User: The target is a response regulator transcription factor from Burkholderiales, possibly just one domain of it: MPPAYRIAVVESDDLMRQLIVQWLAEAGHTVTVAQPGTLAGLQVDLVIANVSSPRSAAPLVRRLKALQHVPLIVLSARLGRGQGTSAPLIGQLGAAAVLPKPFTHGELMQAVETAMG

The starting binder is a nanobody, numbered sequentially along its chain: QVQLVESGGGLVQPGGSLRLSCAASGSISSIKDMGWYRQAPGKQRELVAHIFSRGNTIYADSVKGRFTISRDNAKNTVYLQMNSLKPEDTAVYYCNEGEPQVGYSSRLVADNADSWGQGTQVTVSS

Modelled complex:
Amino acid sequence: MPPAYRIAVVESDDLMRQLIVQWLAEAGHTVTVAQPGTLAGLQVDLVIANVSSPRSAAPLVRRLKALQHVPLIVLSARLGRGQGTSAPLIGQLGAAAVLPKPFTHGELMQAVETAMG
Amino acid sequence: QVQLVESGGGLVQPGGSLRLSCAASGSISSIKDMGWYRQAPGKQRELVAHIFSRGNTIYADSVKGRFTISRDNAKNTVYLQMNSLKPEDTAVYYCNEGEPQVGYSSRLVADNADSWGQGTQVTVSS
Repeated sequence: MPPAYRIAVVESDDLMRQLIVQWLAEAGHTVTVAQPGTLAGLQVDLVIANVSSPRSAAPLVRRLKALQHVPLIVLSARLGRGQGTSAPLIGQLGAAAVLPKPFTHGELMQAVETAMG
Repeated sequence: QVQLVESGGGLVQPGGSLRLSCAASGSISSIKDMGWYRQAPGKQRELVAHIFSRGNTIYADSVKGRFTISRDNAKNTVYLQMNSLKPEDTAVYYCNEGEPQVGYSSRLVADNADSWGQGTQVTVSS
């Protein structure tokens, strides 16, 4: 049986959020929609969060560090637009992975397996 | 290869209703995942509603409570019931098959983004 995780999703776009939640729920995960400000009160195994810029990422990182031992997958559109890599952003955030937009159902599932493995 | 034909558009007054149909033909595969998209003049095409293979649905916030997507598997047809129509709903409406991808910024990207039908025009005007 594949493992089931408690996953917090931080994504403000209504359709993207609904699709991500649907895919994770189909895989058997328990999904909570969250804001960066509400993460500290959650008991989850994984956080999946949209990051639109390095500047907006700092509050998310601080709140995630309060959760100790909870990996982070960063969803980012910047990888599909610029010449920069996600490596500096991953290092600054301590992320387990970065999943560049656009991404498919299978790519999201693979990112979860990688982050939890 | 699946061919999709949209129909049911028209001119309606604000507050009116229309039901759009998306009929699938060609391939013998059942069509499970279908979405309705719309494109207003000068705007990018956007997802309005999607129905998943298991029957779950998602909606853009702008249409929740007013639009309902449904599927008739026996007819390989997906419908969009549009109630309480507003001038902002004026657009050409398209259906497309397959799960969308999580896309750039605030938009989902259709799985089969290179193959669109003619669409059906919906005009909401007094």

How does it sit?

Expert: All structures and outcomes here are computational predictions, likely but unverified by measurement. The binder's framework Leu47, CDR2 Phe52 and Ile58, and CDR3 Pro100 and Leu108 cover a target helix bearing Leu15, Met16 and Leu19. In CDR3, Val102 pairs its backbone with the target's Phe103, and Glu99 hydrogen-bonds to the target's Trp23 and His105.

User: What does a round with threonine in place of the binder's Ile58 and valine in place of Leu108 do?

Expert: It ranks far worse than the start, which remains the reference, our best design so far. Ile58 lies against the target's Leu15 and Gln18, and Leu108 against its Leu15, Met16 and Leu19. The mutant has no reliable pose. Both mutations remove hydrophobic bulk, so either could be responsible.

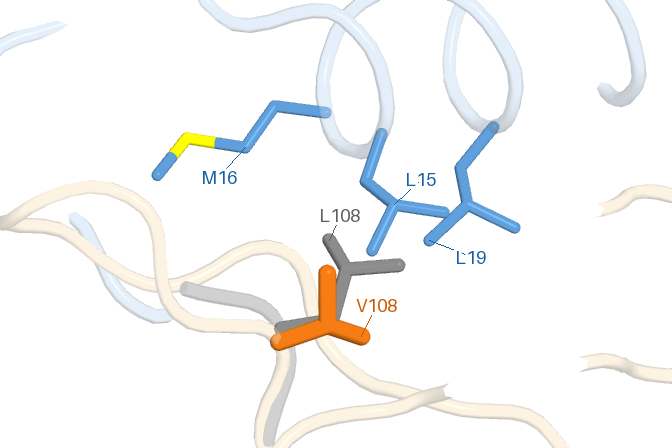
Valine in place of Leu108 near target Leu15, Met16 and Leu19, with the old side chain gray, the new orange and the target blue. Dashes in these pictures mark polar contacts in a single prediction; the description keeps to bonds found in a majority of the models.

User: Alanine in place of Phe52, with glycine in place of Pro100?

Expert: This is a poorer predicted binder. Both original rings rest on the target's Leu19, and Phe52 also on its Gln22. The small replacements only graze the target, and hydrogen bonds to its Gln22 and Trp23 disappear. Less coverage of the helix probably matters.

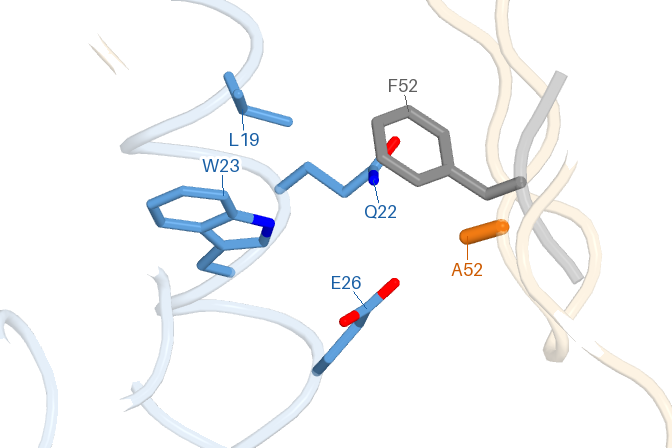
Alanine in place of Phe52 near target Leu19, Gln22, Trp23 and Glu26.

User: Asparagine in place of Ile58?

Expert: The design ranks far worse, and the model cannot place it with confidence. A polar amide is presumably ill suited to covering the target's greasy Leu15.

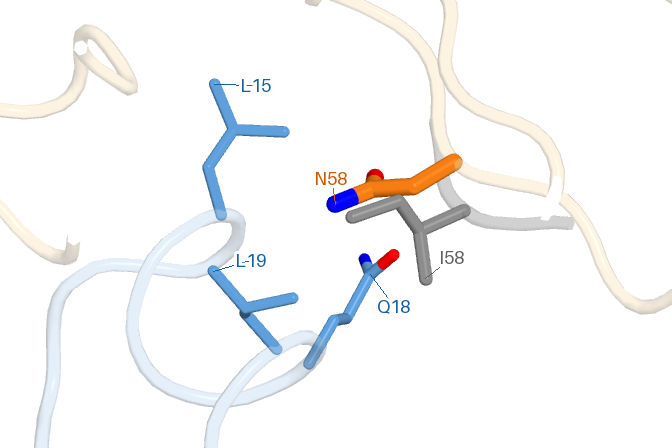
Asparagine in place of Ile58 near target Leu15, Gln18 and Leu19.

User: Histidine in place of Gln101, and methionine in place of Val102?

Expert: The ranking is about level, so the reference stays. Histidine meets the target's Thr104 as glutamine does. Methionine keeps the backbone pairing and the contacts with the target's Met16, Trp23 and Phe103, trading its Lys101 for Leu19 and Ile20. There seems to be room for a longer hydrophobic chain, without evident gain.

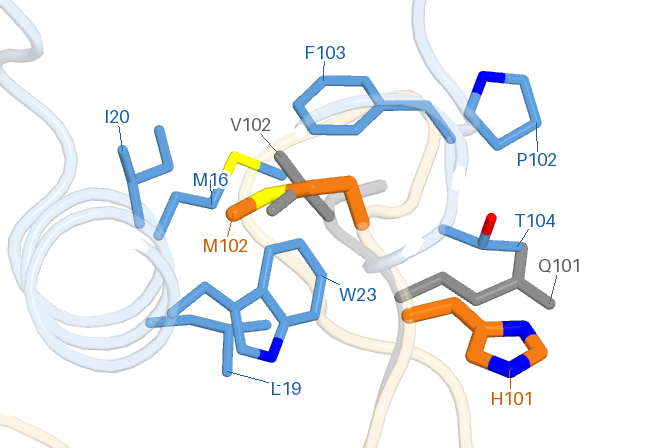
Methionine in place of Val102 and histidine in place of Gln101 near target Met16, Trp23, Phe103 and Thr104.

User: Leucine in place of Ile31, and isoleucine in place of Leu108?

Expert: That gives a better predicted binder, and the new reference carries both. Position 31, in CDR1, makes no steady contact either way, while Ile108 keeps the target's Leu15, Met16 and Leu19. Elsewhere, Ile58 reaches the target's Leu19, Ser106 meets its Asp13, and Lys64 forms a salt bridge with its Asp14 as Asp61 loses a backbone hydrogen bond there. A subtly better fit is plausible, though neither mutation is tested alone.

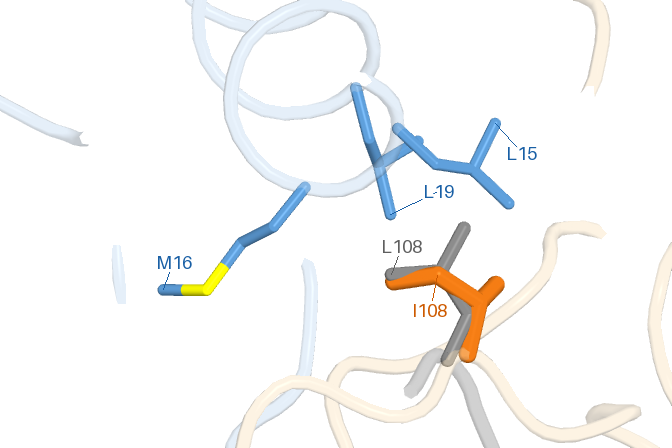
Isoleucine in place of Leu108 near target Leu15, Met16 and Leu19.

User: Aspartate in place of Gly103, plus phenylalanine in place of Ile108?

Expert: Together they rank far worse, with no dependable pose. Gly103 only brushes the target's Lys101 and Pro102. Aspartate may strain the loop there, or the ring may be too bulky for Ile108's site on the helix.

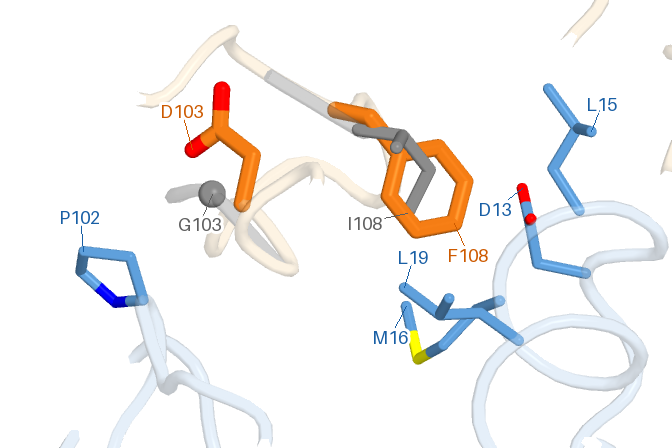
Phenylalanine in place of Ile108 and aspartate in place of Gly103 near target Leu15, Met16, Leu19 and Pro102.

User: Serine in place of Asn56, and asparagine in place of Pro100?

Expert: A far poorer predicted binder results. Serine keeps the hydrogen bond to the target's Gln22 but loses the packing. Asn100 scarcely reaches the target's Leu19, and neighbouring Glu99 loses its bonds to the target's Trp23 and His105. Proline's rigidity may help hold this stretch of CDR3 in position.

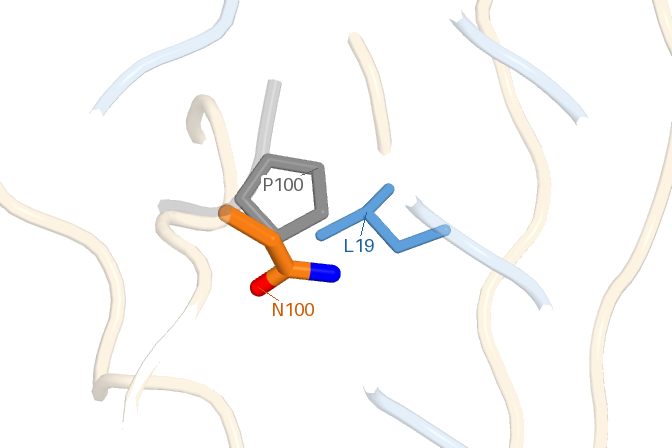
Asparagine in place of Pro100 near target Leu19.

User: Leucine in place of Ile58?

Expert: It ranks worse. Leucine touches the same target residues, Leu15, Gln18 and Leu19, but Asn56 stops packing against the target's Gln22, and Ser106 loses a hydrogen bond to its Lys101. Isoleucine's branching seems to matter as well as its hydrophobicity.

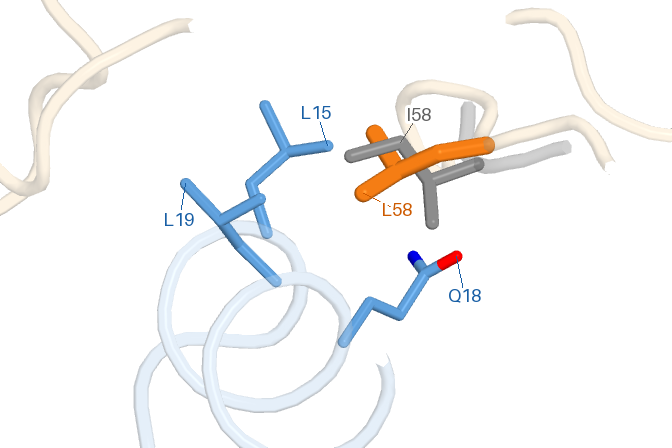
Leucine in place of Ile58 near target Leu15, Gln18 and Leu19.

User: Arginine in place of Ser53, with tyrosine in place of Asn56?

Expert: The pair ranks worse. Position 53 has no lasting contact before or after. Tyrosine lies against the target's Gln22 without asparagine's hydrogen bond, which may account for the drop.

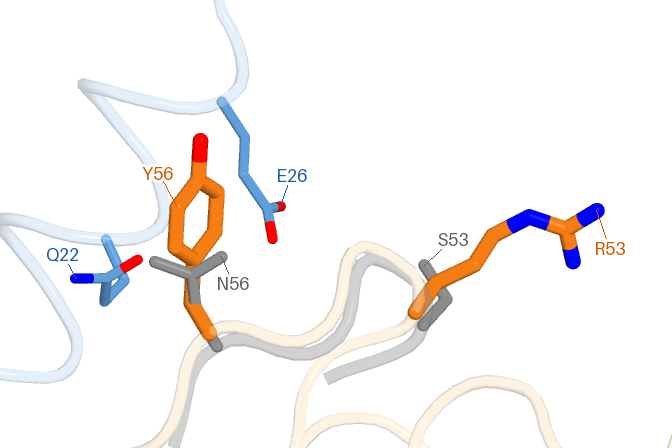
Tyrosine in place of Asn56 and arginine in place of Ser53 near target Gln22 and Glu26.

User: Tyrosine in place of Phe52, and phenylalanine in place of Tyr104?

Expert: This design ranks far worse, and its placement is uncertain. One hydroxyl is added to the ring over the target's Leu19 and Gln22, and another removed from the ring by its Lys101 and Pro102. The added one might not fit, but the effects cannot be separated.

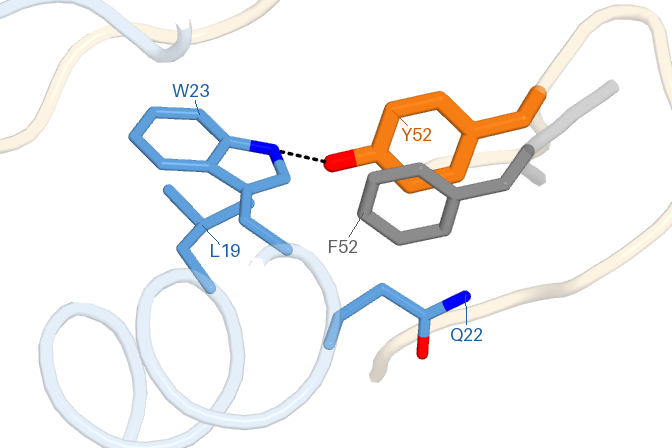
Tyrosine in place of Phe52 near target Leu19, Gln22 and Trp23.

User: Alanine in place of Ser106, and leucine in place of Ile108?

Expert: They make a poorer predicted binder. Leucine keeps isoleucine's partners. Alanine still touches the target's Asp13, but loses serine's contact with its Met16 and hydrogen bond to its Lys101. Either mutation could carry the cost.

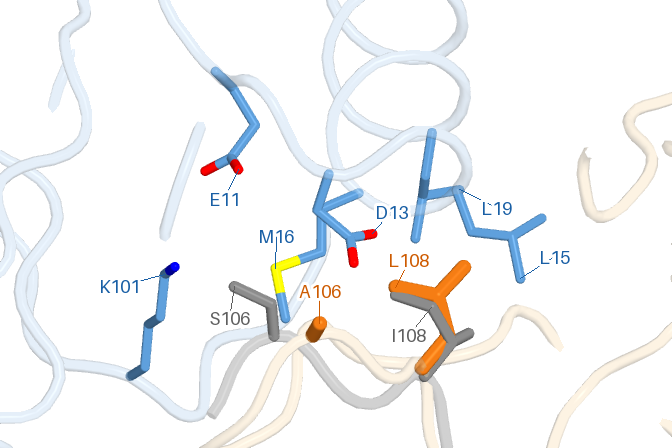
Leucine in place of Ile108 and alanine in place of Ser106 near target Asp13, Met16, Leu19 and Lys101.

User: Tyrosine in place of Phe52, now with isoleucine in place of Pro100?

Expert: It ranks far worse, with no trustworthy pose. Both original residues cover the target's Leu19. Tyr52 recurs in a large drop, which casts suspicion on it, though losing proline could suffice here.

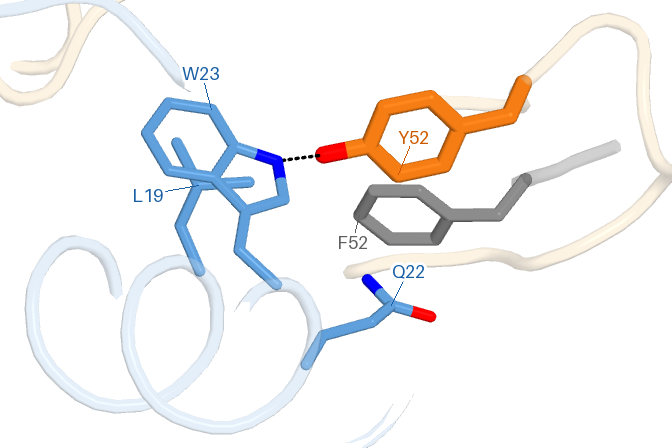
Tyrosine in place of Phe52 near target Leu19, Gln22 and Trp23.

User: Leucine in place of Ile108, with phenylalanine in place of Ala113?

Expert: This ranks worse. Position 113 makes no steady contact, and Leu108 meets the same helix residues, while Ser106 loses the target's Asp13 and Lys101. Both returns to leucine rank lower, suggesting a preference for isoleucine without isolating it.

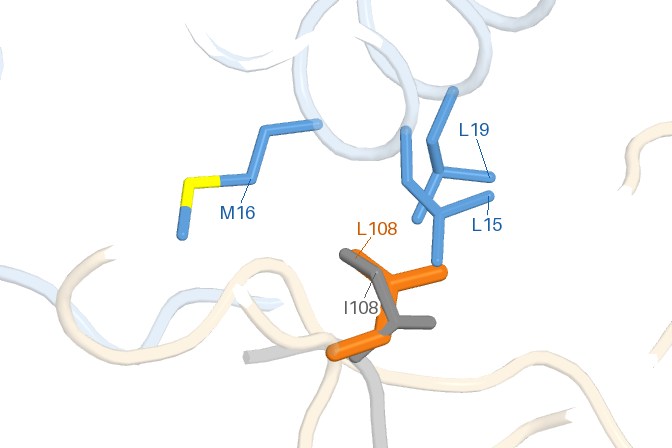
Leucine in place of Ile108 near target Leu15, Met16 and Leu19.

User: Valine in place of Gln101, and serine in place of Asp111?

Expert: The result ranks better and becomes the reference, with both mutations. Glutamine rests on the target's Thr104, whereas valine only skims its Pro102, Phe103 and Thr104. Position 111 has no steady contact, and Glu99 loses its bond to the target's Trp23. The contacts do not explain the gain.

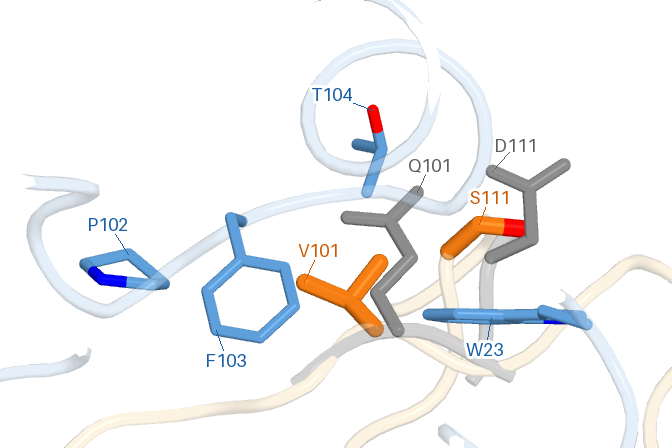
Valine in place of Gln101 and serine in place of Asp111 near target Trp23, Pro102, Phe103 and Thr104.

User: Arginine in place of Tyr104?

Expert: It ranks about the same and is not kept. In this reference, tyrosine lightly touches the target's Ala77, Arg78 and Pro102, while arginine lies against that Arg78. The position appears tolerant.

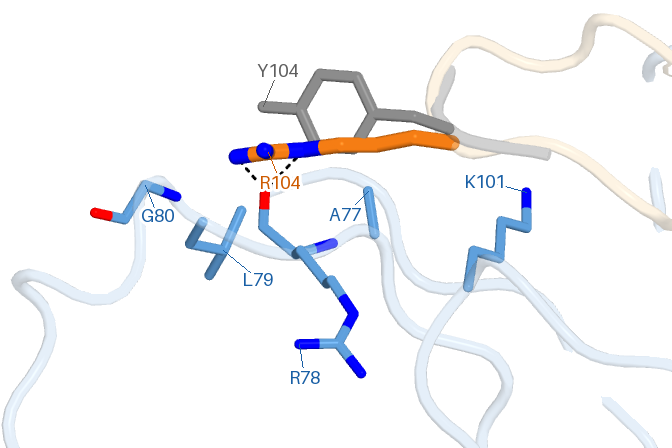
Arginine in place of Tyr104 near target Ala77, Arg78 and Lys101.

User: Aspartate in place of Phe52?

Expert: That is a far poorer predicted binder. Packing against the target's Leu19 and Gln22 gives way to a negative charge near its Glu26, and Asn56 loses its hydrogen bond to that Gln22. Lost hydrophobic cover and charge repulsion probably both contribute.

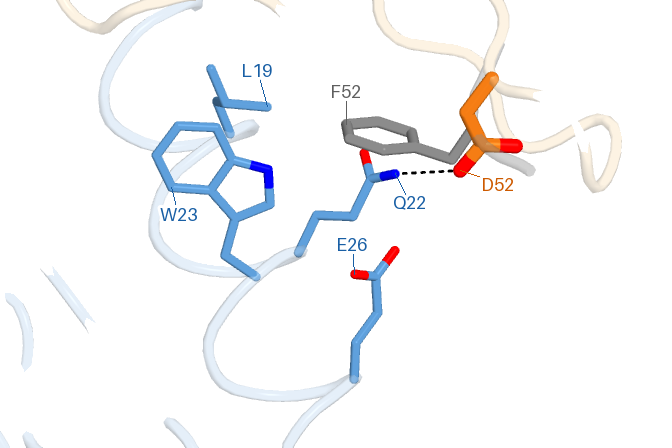
Aspartate in place of Phe52 near target Leu19, Gln22, Trp23 and Glu26.

User: Asparagine in place of Ile58, together with glycine in place of Glu99?

Expert: The design ranks far worse and has no convincing pose. It gives up isoleucine over the target's Leu15 and Leu19, and the side chain that bonds to its His105. Asn58 alone already causes a large drop, so this says little about Glu99.

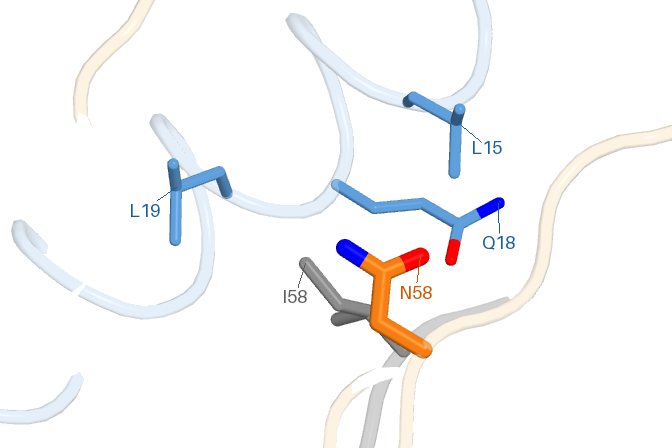
Asparagine in place of Ile58 near target Leu15, Gln18 and Leu19.

User: Glycine in place of Ser106?

Expert: It ranks better and becomes the reference. By now serine only grazes the target's Asp13 and Met16, and glycine brushes those and its Lys101. The contacts explain little, but glycine may let CDR3 bend more comfortably.

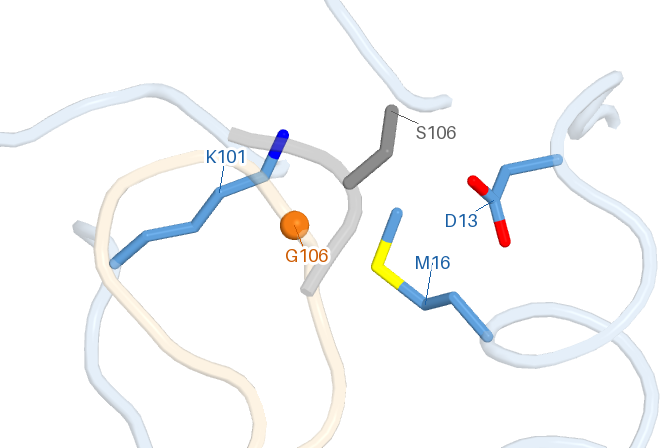
Glycine in place of Ser106 near target Asp13, Met16 and Lys101.

User: Which design is best overall?

Expert: The current reference, with Leu31, Val101, Gly106, Ile108 and Ser111. It ranks far better than the start, and its interface is confidently predicted: QVQLVESGGGLVQPGGSLRLSCAASGSISSLKDMGWYRQAPGKQRELVAHIFSRGNTIYADSVKGRFTISRDNAKNTVYLQMNSLKPEDTAVYYCNEGEPVVGYSGRIVASNADSWGQGTQVTVSS

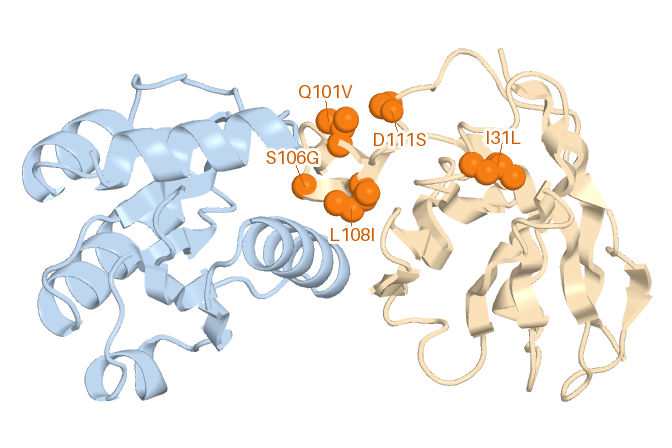
The whole final complex, with the target pale blue, the binder pale orange and side chains that differ from the start as orange spheres.

User: What does this target want from a binder?

Expert: The predictions favor closely fitted hydrophobic cover over the target's Leu15, Met16 and Leu19, from the binder's Phe52, Ile58, Pro100 and Ile108. Single mutations support Phe52 and Ile58, while the case for the others rests on paired changes. At binder position 102, valine or methionine packs against the target's Met16 and Trp23 and pairs backbones with its Phe103.

Around that core, the favored design keeps Asn56 bonded to the target's Gln22, Glu99 to its His105, and Lys64 paired with its Asp14. Glycine is preferred to serine at binder position 106, and 104 accepts tyrosine or arginine.

The predictions argue against polar residues at binder position 58, an acid at 52 near the target's Glu26, and, less certainly, tyrosine at 52, a smaller or aromatic side chain at 108, or replacing Pro100.